# A nanobody against a bacterial pyrimidine/purine nucleoside phosphorylase

A tyrosine stood at the end of a strand in this bacterial pyrimidine/purine nucleoside phosphorylase, just before a loop carrying a phenylalanine and an aspartate. It marked one part of the site addressed by a 118-residue nanobody.

Target sequence: MDFTNATIIKKANVYFDGKVSSRTVVLPSGERKTLGFMMPGEYVFGTDAPELMELLAGQAEVRLKEEDPPKTYREGDTFSVPGKSSYSIRAITCLDYCCSYL

Starting nanobody: QVQLVESGGGLVQPGGSLRLSCVDSRSVSNINSRNWYRQAPGKERELVAALFSSGYARYADSVKGRFTISRDNAKNTVYLQMRDLKPEDTAVYYCNLDIVNLYGSNPWGQGTQVTVSS

A model of the two together, with the target as the first chain:
Amino acid sequence: MDFTNATIIKKANVYFDGKVSSRTVVLPSGERKTLGFMMPGEYVFGTDAPELMELLAGQAEVRLKEEDPPKTYREGDTFSVPGKSSYSIRAITCLDYCCSYL
Amino acid sequence: QVQLVESGGGLVQPGGSLRLSCVDSRSVSNINSRNWYRQAPGKERELVAALFSSGYARYADSVKGRFTISRDNAKNTVYLQMRDLKPEDTAVYYCNLDIVNLYGSNPWGQGTQVTVSS
Repeated sequence: MDFTNATIIKKANVYFDGKVSSRTVVLPSGERKTLGFMMPGEYVFGTDAPELMELLAGQAEVRLKEEDPPKTYREGDTFSVPGKSSYSIRAITCLDYCCSYL
Repeated sequence: QVQLVESGGGLVQPGGSLRLSCVDSRSVSNINSRNWYRQAPGKERELVAALFSSGYARYADSVKGRFTISRDNAKNTVYLQMRDLKPEDTAVYYCNLDIVNLYGSNPWGQGTQVTVSS
């Protein structure tokens, strides 16, 4: 599902030596999302607001808590992360994703 | 160019404690996370602890409850307090910053050796 009439913030968000990048999109409702890409690798991200991650392409293993067994996600899957928390993600392939900030 | 300098490593007996320090020479802003990694001989480098801008800390399962990451912004220093050290904690410890929009390589320290041996 495409976004229409959105504001696109031109400068990218870049993390981990350029292996993860995204663009911020603000919908007419004021809802903020990032459209991002990850190279294969392992990453940890912190959260301020709660997040909903949607995998648009690729395959990853995710742990919300480090002690959890990893859970595999693929195209079409989503996972939620509480605010003021973190997650680890192993991009098995390149990942295409949409992150919603709730 | 950002330079990170680790200190505080050494030889310690099992059950002992060490506090690692990492000083950032440039007082960098816009940091996603401040991290400690370690690499034991023959093993891949692994994340030990991460401190995020929110104040939330994440730890490797093997060190949770024994290690604490913290920072002193006035001194541009991040710490790793290690308690109840075990032989399997023996490694070179590296500090690292993930800097948002650096458009270059994130800085790594040169490492400090921690050896836990009876």

All structures were computed, and every change in binding reflects a prediction for the modelled interface, not a measurement. Numbering runs sequentially along each chain, without an antibody scheme.

Initially, the binder's CDR1 and CDR3 met that tyrosine, target Tyr15, and CDR3 also engaged its neighbours. CDR2 lay across target Val44 to Gly46 and Lys84 to Ser88, while the framework reached target Val44 and Glu67. Each mutant carried substitutions in the template, the best binder design so far.

## 1. Arg58→Pro

Carrying Arg58→Pro, the binder was predicted to be far weaker than the template, and could not be placed reliably. In CDR2, the arginine had formed a salt bridge with target Glu66 and hydrogen bonds to Ser86, Ser88 and the backbone of Arg63 and Leu64. Proline can supply none of these.

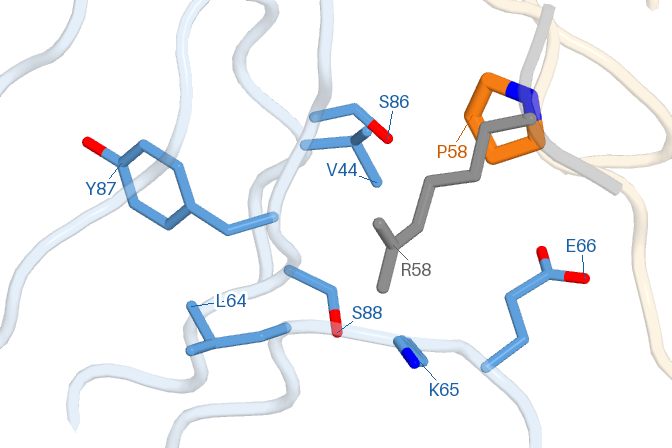
Arg58→Pro near target Glu66, Ser86 and Ser88, with the old side chain gray, the new one orange and target residues blue. Only one of the repeated predictions is pictured each time, with dashes for its possible hydrogen bonds; the description keeps to bonds found in a majority of the models.

## 2. Ser105→Gly

The Ser105→Gly mutant was expected to bind much as the template did, and was not kept. Both residues only grazed target Asp17, suggesting that this CDR3 serine contributed little.

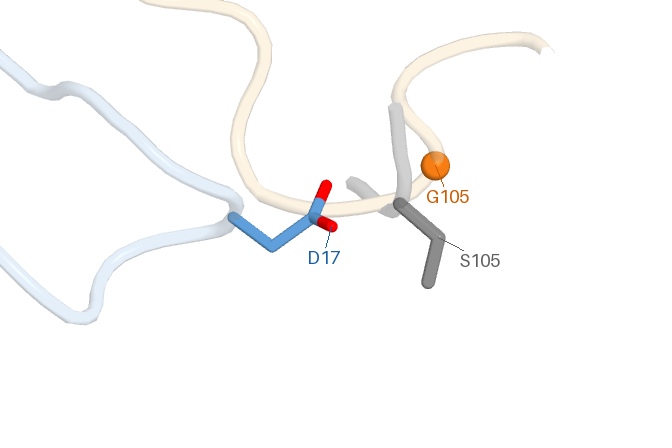
Ser105→Gly beside target Asp17.

## 3. Ser54→Arg and Arg58→Met

In terms of predicted binding, Ser54→Arg with Arg58→Met was a long step backward, leaving no dependable pose. Ser54, in CDR2, had only skimmed target Thr47, Asp48 and Lys84. Methionine is long but lacks arginine's charge and hydrogen-bond donors, a plausible cause, though the new Arg54 may also have hurt.

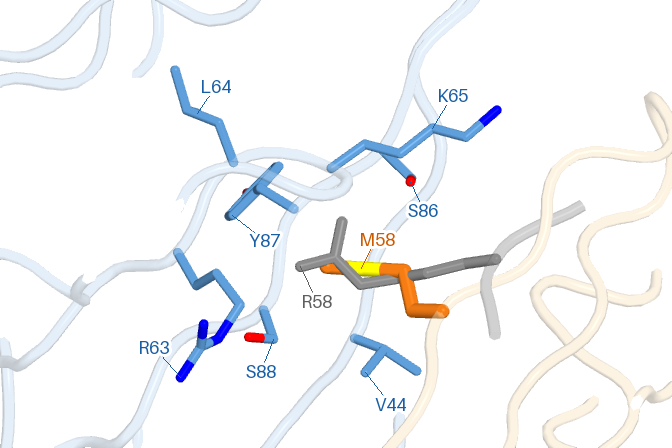
Arg58→Met near target Arg63, Leu64, Ser86 and Ser88.

## 4. Asp98→Gln and Ser105→Gly

Computationally, the binder carrying Asp98→Gln and Ser105→Gly bound more favorably, and became the template. Asp98, in CDR3, had rested against target Phe16 and hydrogen-bonded to its backbone. Gln98 lacked that bond here but reached Tyr15 as well as Phe16. Since Gly105 alone had been neutral, glutamine probably made the difference, perhaps because a longer, uncharged side chain suits these aromatic neighbours.

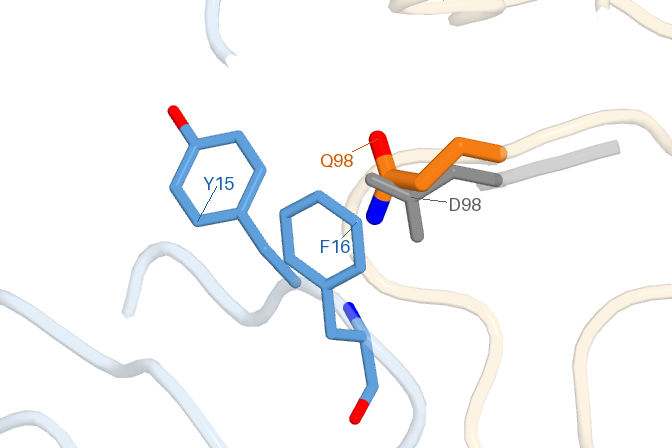
Asp98→Gln beside target Tyr15 and Phe16.

## 5. Asn32→Tyr and Asn106→Thr

With Asn32→Tyr and Asn106→Thr, predicted binding came out stronger, and both were carried forward. In CDR1, Asn32 had only brushed target Tyr15, whereas Tyr32 nestled against Tyr15 and Phe45 and hydrogen-bonded to the Gly46 backbone. In CDR3, Thr106 lost asparagine's hydrogen bonding to target Asp17, although later models of this sequence showed it restored. Binder Gln98 shifted off target Tyr15 and bonded to the Phe16 backbone. The new ring was the likelier source of the gain, but was not tested alone.

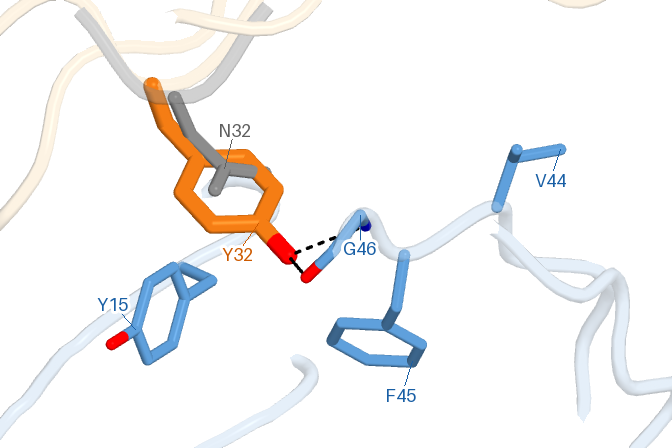
Asn32→Tyr among target Tyr15, Phe45 and Gly46.

## 6. Leu102→Tyr

Carrying Leu102→Tyr, the binder was predicted to be stronger, and became the new template. Neither residue at this CDR3 position made lasting contact with the target, so the contacts did not explain the gain.

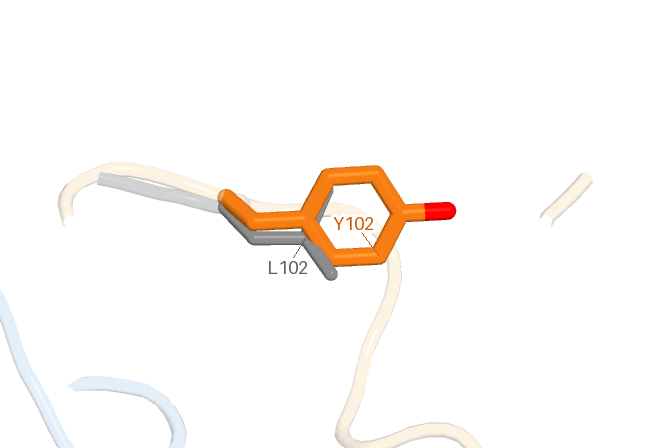
Leu102→Tyr, with no target residue close enough to be drawn.

## 7. Gln98→Asp and Gly105→Ser

The mutant combining Gln98→Asp and Gly105→Ser was expected to bind less avidly than the template. Asp98 still touched target Phe16 but lost the bond to its backbone. Ser105 stood clear of the target, and binder Thr106 lost its backbone hydrogen bond to target Asp17. This reversal supported the earlier inference in favor of glutamine.

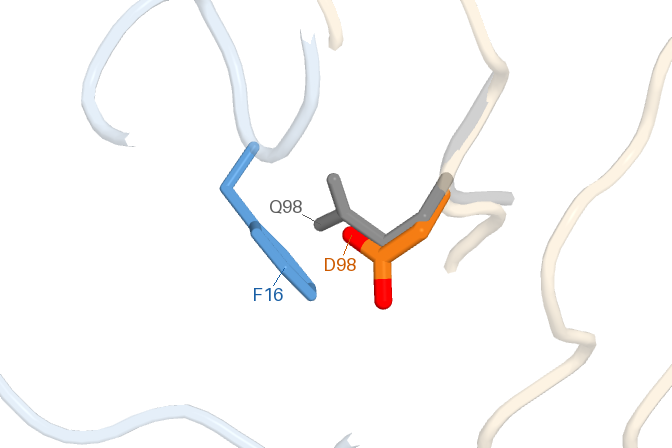
Gln98→Asp beside target Phe16.

## 8. Ser54→Tyr and Tyr56→Leu

For modelled binding, Ser54→Tyr with Tyr56→Leu was a step backward. Tyr54 spread over target Gly46, Thr47, Asp48 and Lys84 and hydrogen-bonded to the Thr47 and Ser85 backbone. Nearby in CDR2, Leu56 kept target Ser85 and Ser86 but lost Lys84. The larger footprint brought no net benefit, and neither substitution could be singled out as the cause.

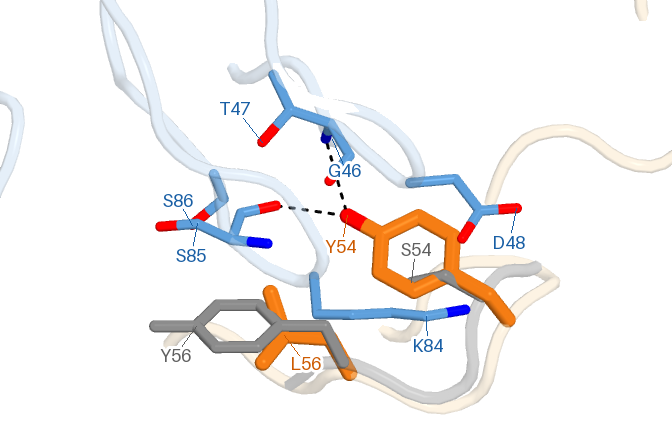
Ser54→Tyr and Tyr56→Leu near target Gly46 to Asp48 and Lys84 to Ser86.

## 9. Phe52→Asn

Computationally, the binder carrying Phe52→Asn bound far less favorably, with no trustworthy placement. The CDR2 phenylalanine had covered target Val44, Phe45, Gly46 and Ser86. Glycine leaves the backbone open to a flat ring, and small, polar asparagine presumably could not cover that surface.

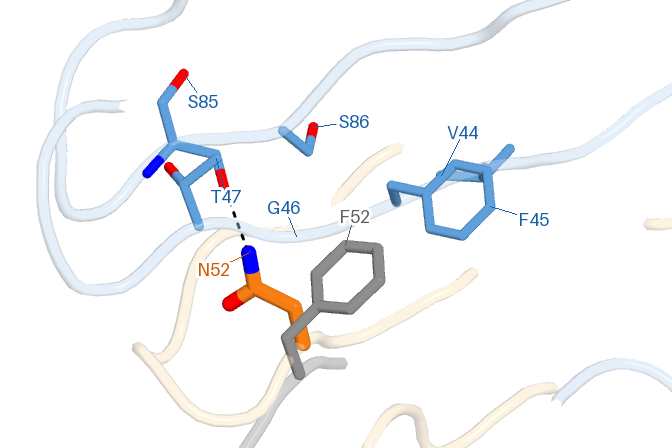
Phe52→Asn near target Val44, Phe45, Gly46 and Ser86.

## 10. Gly105→Ala and Thr106→Leu

With Gly105→Ala and Thr106→Leu, predicted binding came out weaker. Ala105 grazed target Asp17 just as glycine had, but Leu106 lost threonine's side-chain and backbone hydrogen bonds to it. A nonpolar side chain is a poor partner for a carboxylate, making leucine the likelier cause.

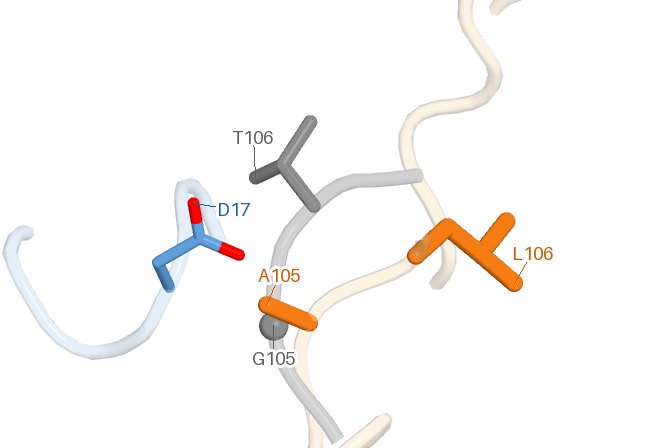
Gly105→Ala and Thr106→Leu beside target Asp17.

## 11. Tyr32→Gly and Tyr59→Lys

Carrying Tyr32→Gly and Tyr59→Lys, the binder was predicted to be weaker than the template. Gly32 gave up the contacts with target Tyr15, Phe45 and Gly46, and binder Asn101 lost its bond to the target Ala12 backbone. Lys59, in CDR2, stayed at the fringe of target Glu66 without forming a salt bridge. Losing the Tyr32 ring probably mattered more.

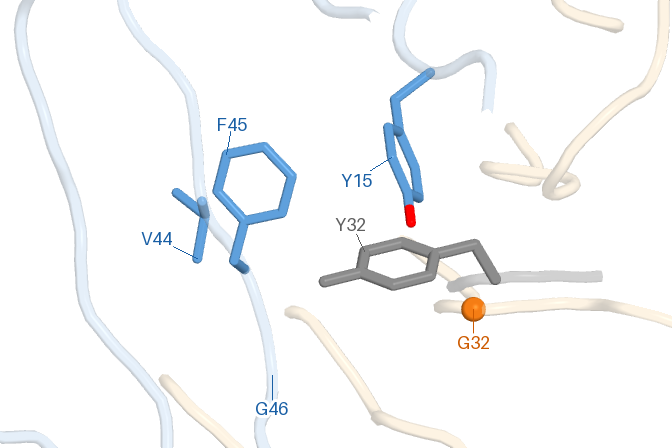
Tyr32→Gly near target Tyr15, Phe45 and Gly46.

## 12. Gln98→Val and Thr106→Tyr

The mutant with Gln98→Val and Thr106→Tyr was expected to bind far less avidly. Val98 left target Phe16 and only brushed Val44, while Tyr106 lost touch with Asp17. CDR3 apparently gave up its polar hold on this target loop, through either substitution or both.

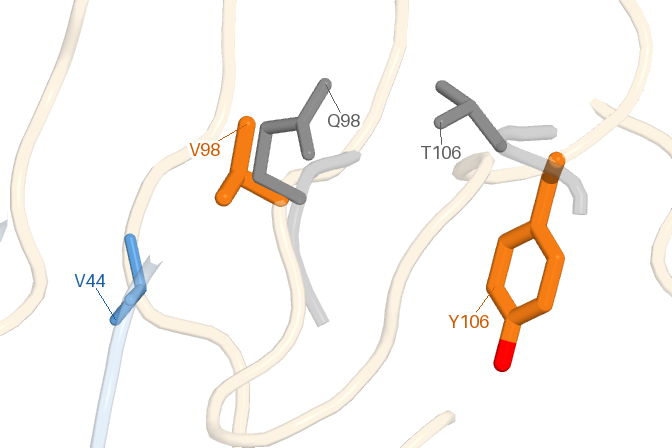
Gln98→Val and Thr106→Tyr with target Val44, the old binder laid onto the new pose.

## 13. Arg58→Ser

In terms of predicted binding, Arg58→Ser was a major setback. Serine made only glancing contact with target Val44, Glu66 and Ser86, and the salt bridge and hydrogen bonds vanished. Together with proline and methionine, it suggested that this position needed both reach and a charged, hydrogen-donating tip.

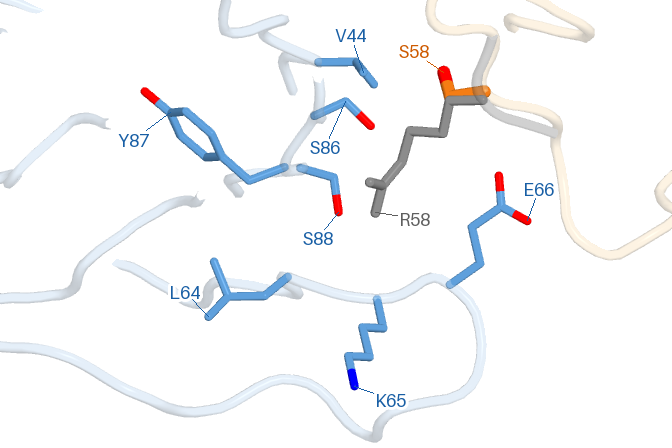
Arg58→Ser near target Val44, Glu66, Ser86 and Ser88.

## 14. Tyr56→Ile

Computationally, the binder carrying Tyr56→Ile bound comparably to the template, which was retained. Isoleucine lost target Ser86 but still lay against Lys84 and Ser85, so an aromatic ring seemed dispensable here.

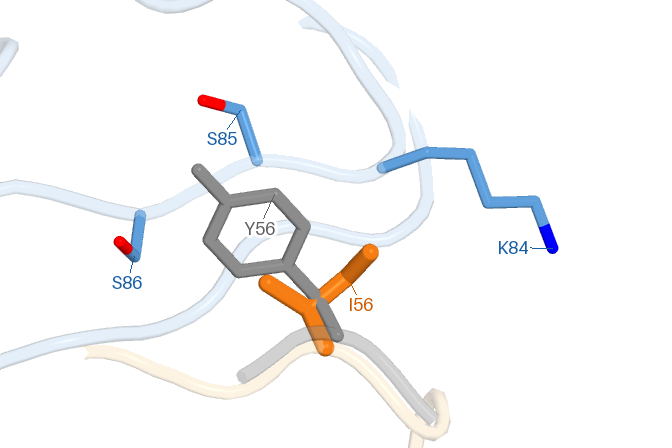
Tyr56→Ile beside target Lys84, Ser85 and Ser86.

## 15. Phe52→Tyr and Tyr56→Phe

With Phe52→Tyr and Tyr56→Phe, predicted binding came out far weaker. Phe56 preserved the old contacts, but Tyr52 lost target Val44 and Ser86. Binder Leu47 also left Val44, and binder Arg58 lost its bonds to the target Arg63 and Leu64 backbone. Given the tolerance at position 56, the added hydroxyl at 52 probably disturbed a close fit.

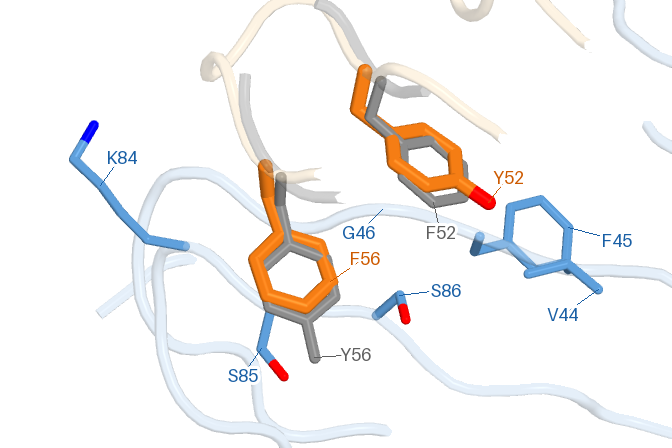
Phe52→Tyr and Tyr56→Phe near target Val44 to Gly46 and Lys84 to Ser86.

## 16. Phe52→Ile and Thr106→His

Carrying Phe52→Ile and Thr106→His, the binder was predicted to be much weaker. Ile52 kept target Val44 and Phe45 but missed Gly46 and Ser86, and binder Arg58 lost its links to target Glu66 and Ser88. His106 leaned on target Asp17 without hydrogen bonding. Either substitution could have contributed.

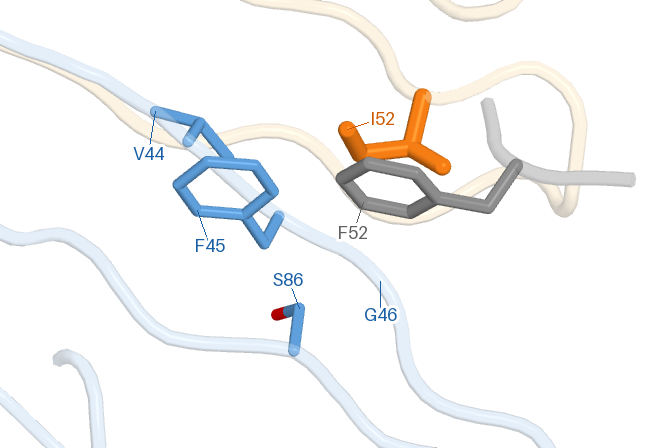
Phe52→Ile near target Val44, Phe45, Gly46 and Ser86.

## 17. Phe52→Leu

The Phe52→Leu mutant was expected to bind far less avidly than the template. Leucine reached only target Val44, and the salt bridges from binder Arg58 and Lys64 to target Glu66 and Glu67 broke. A new one, from binder Asp61 to target Arg63, did not compensate. Hydrophobicity alone seemed insufficient, with the ring apparently helping to seat the surrounding interface.

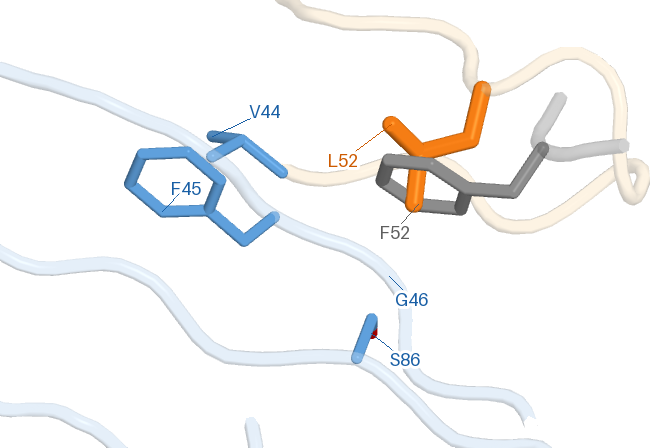
Phe52→Leu near target Val44, Phe45, Gly46 and Ser86.

## What this target wants

The best design was mutant 6, carrying Asn32→Tyr, Asp98→Gln, Leu102→Tyr, Ser105→Gly and Asn106→Thr. Its interface was modelled confidently, and its predicted binding was far better than the starting nanobody's.

Final nanobody: QVQLVESGGGLVQPGGSLRLSCVDSRSVSNIYSRNWYRQAPGKERELVAALFSSGYARYADSVKGRFTISRDNAKNTVYLQMRDLKPEDTAVYYCNLQIVNYYGGTPWGQGTQVTVSS

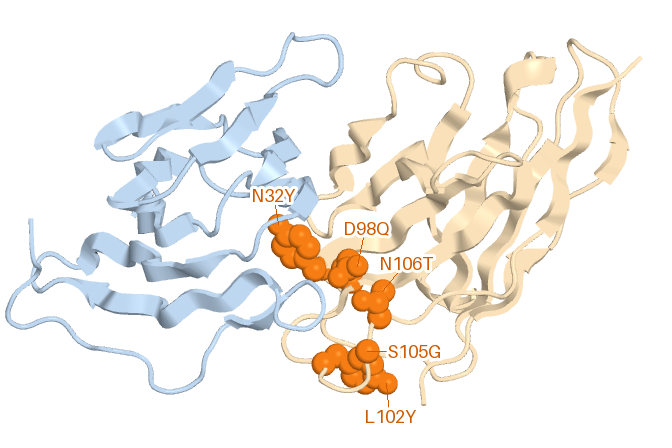
The final complex, with the target pale blue, the binder pale orange and side chains that differ from the start as orange spheres.

The predictions favored two CDR2 anchors above all: phenylalanine at 52, over target Val44 to Gly46, and arginine at 58, pairing with target Glu66 and bonding to the nearby serines and backbone. Every mutant that replaced either fared far worse.

With less certainty, because these substitutions came in pairs, they favored tyrosine at 32 against target Tyr15 and Phe45, glutamine at 98 beside target Phe16, and a small hydrogen-bonding residue at 106 facing target Asp17. Tyrosine at 102 helped for no visible reason, while position 56 accepted isoleucine and 105 seemed permissive. Binder Leu47, Lys64, Val100, Asn101 and Tyr103 also contacted the target but were never varied.

The predictions argued against replacing the ring at 52, even with tyrosine, removing the charge at 58, or putting bulky residues at 106, and they gave no reason to treat added contacts alone as progress.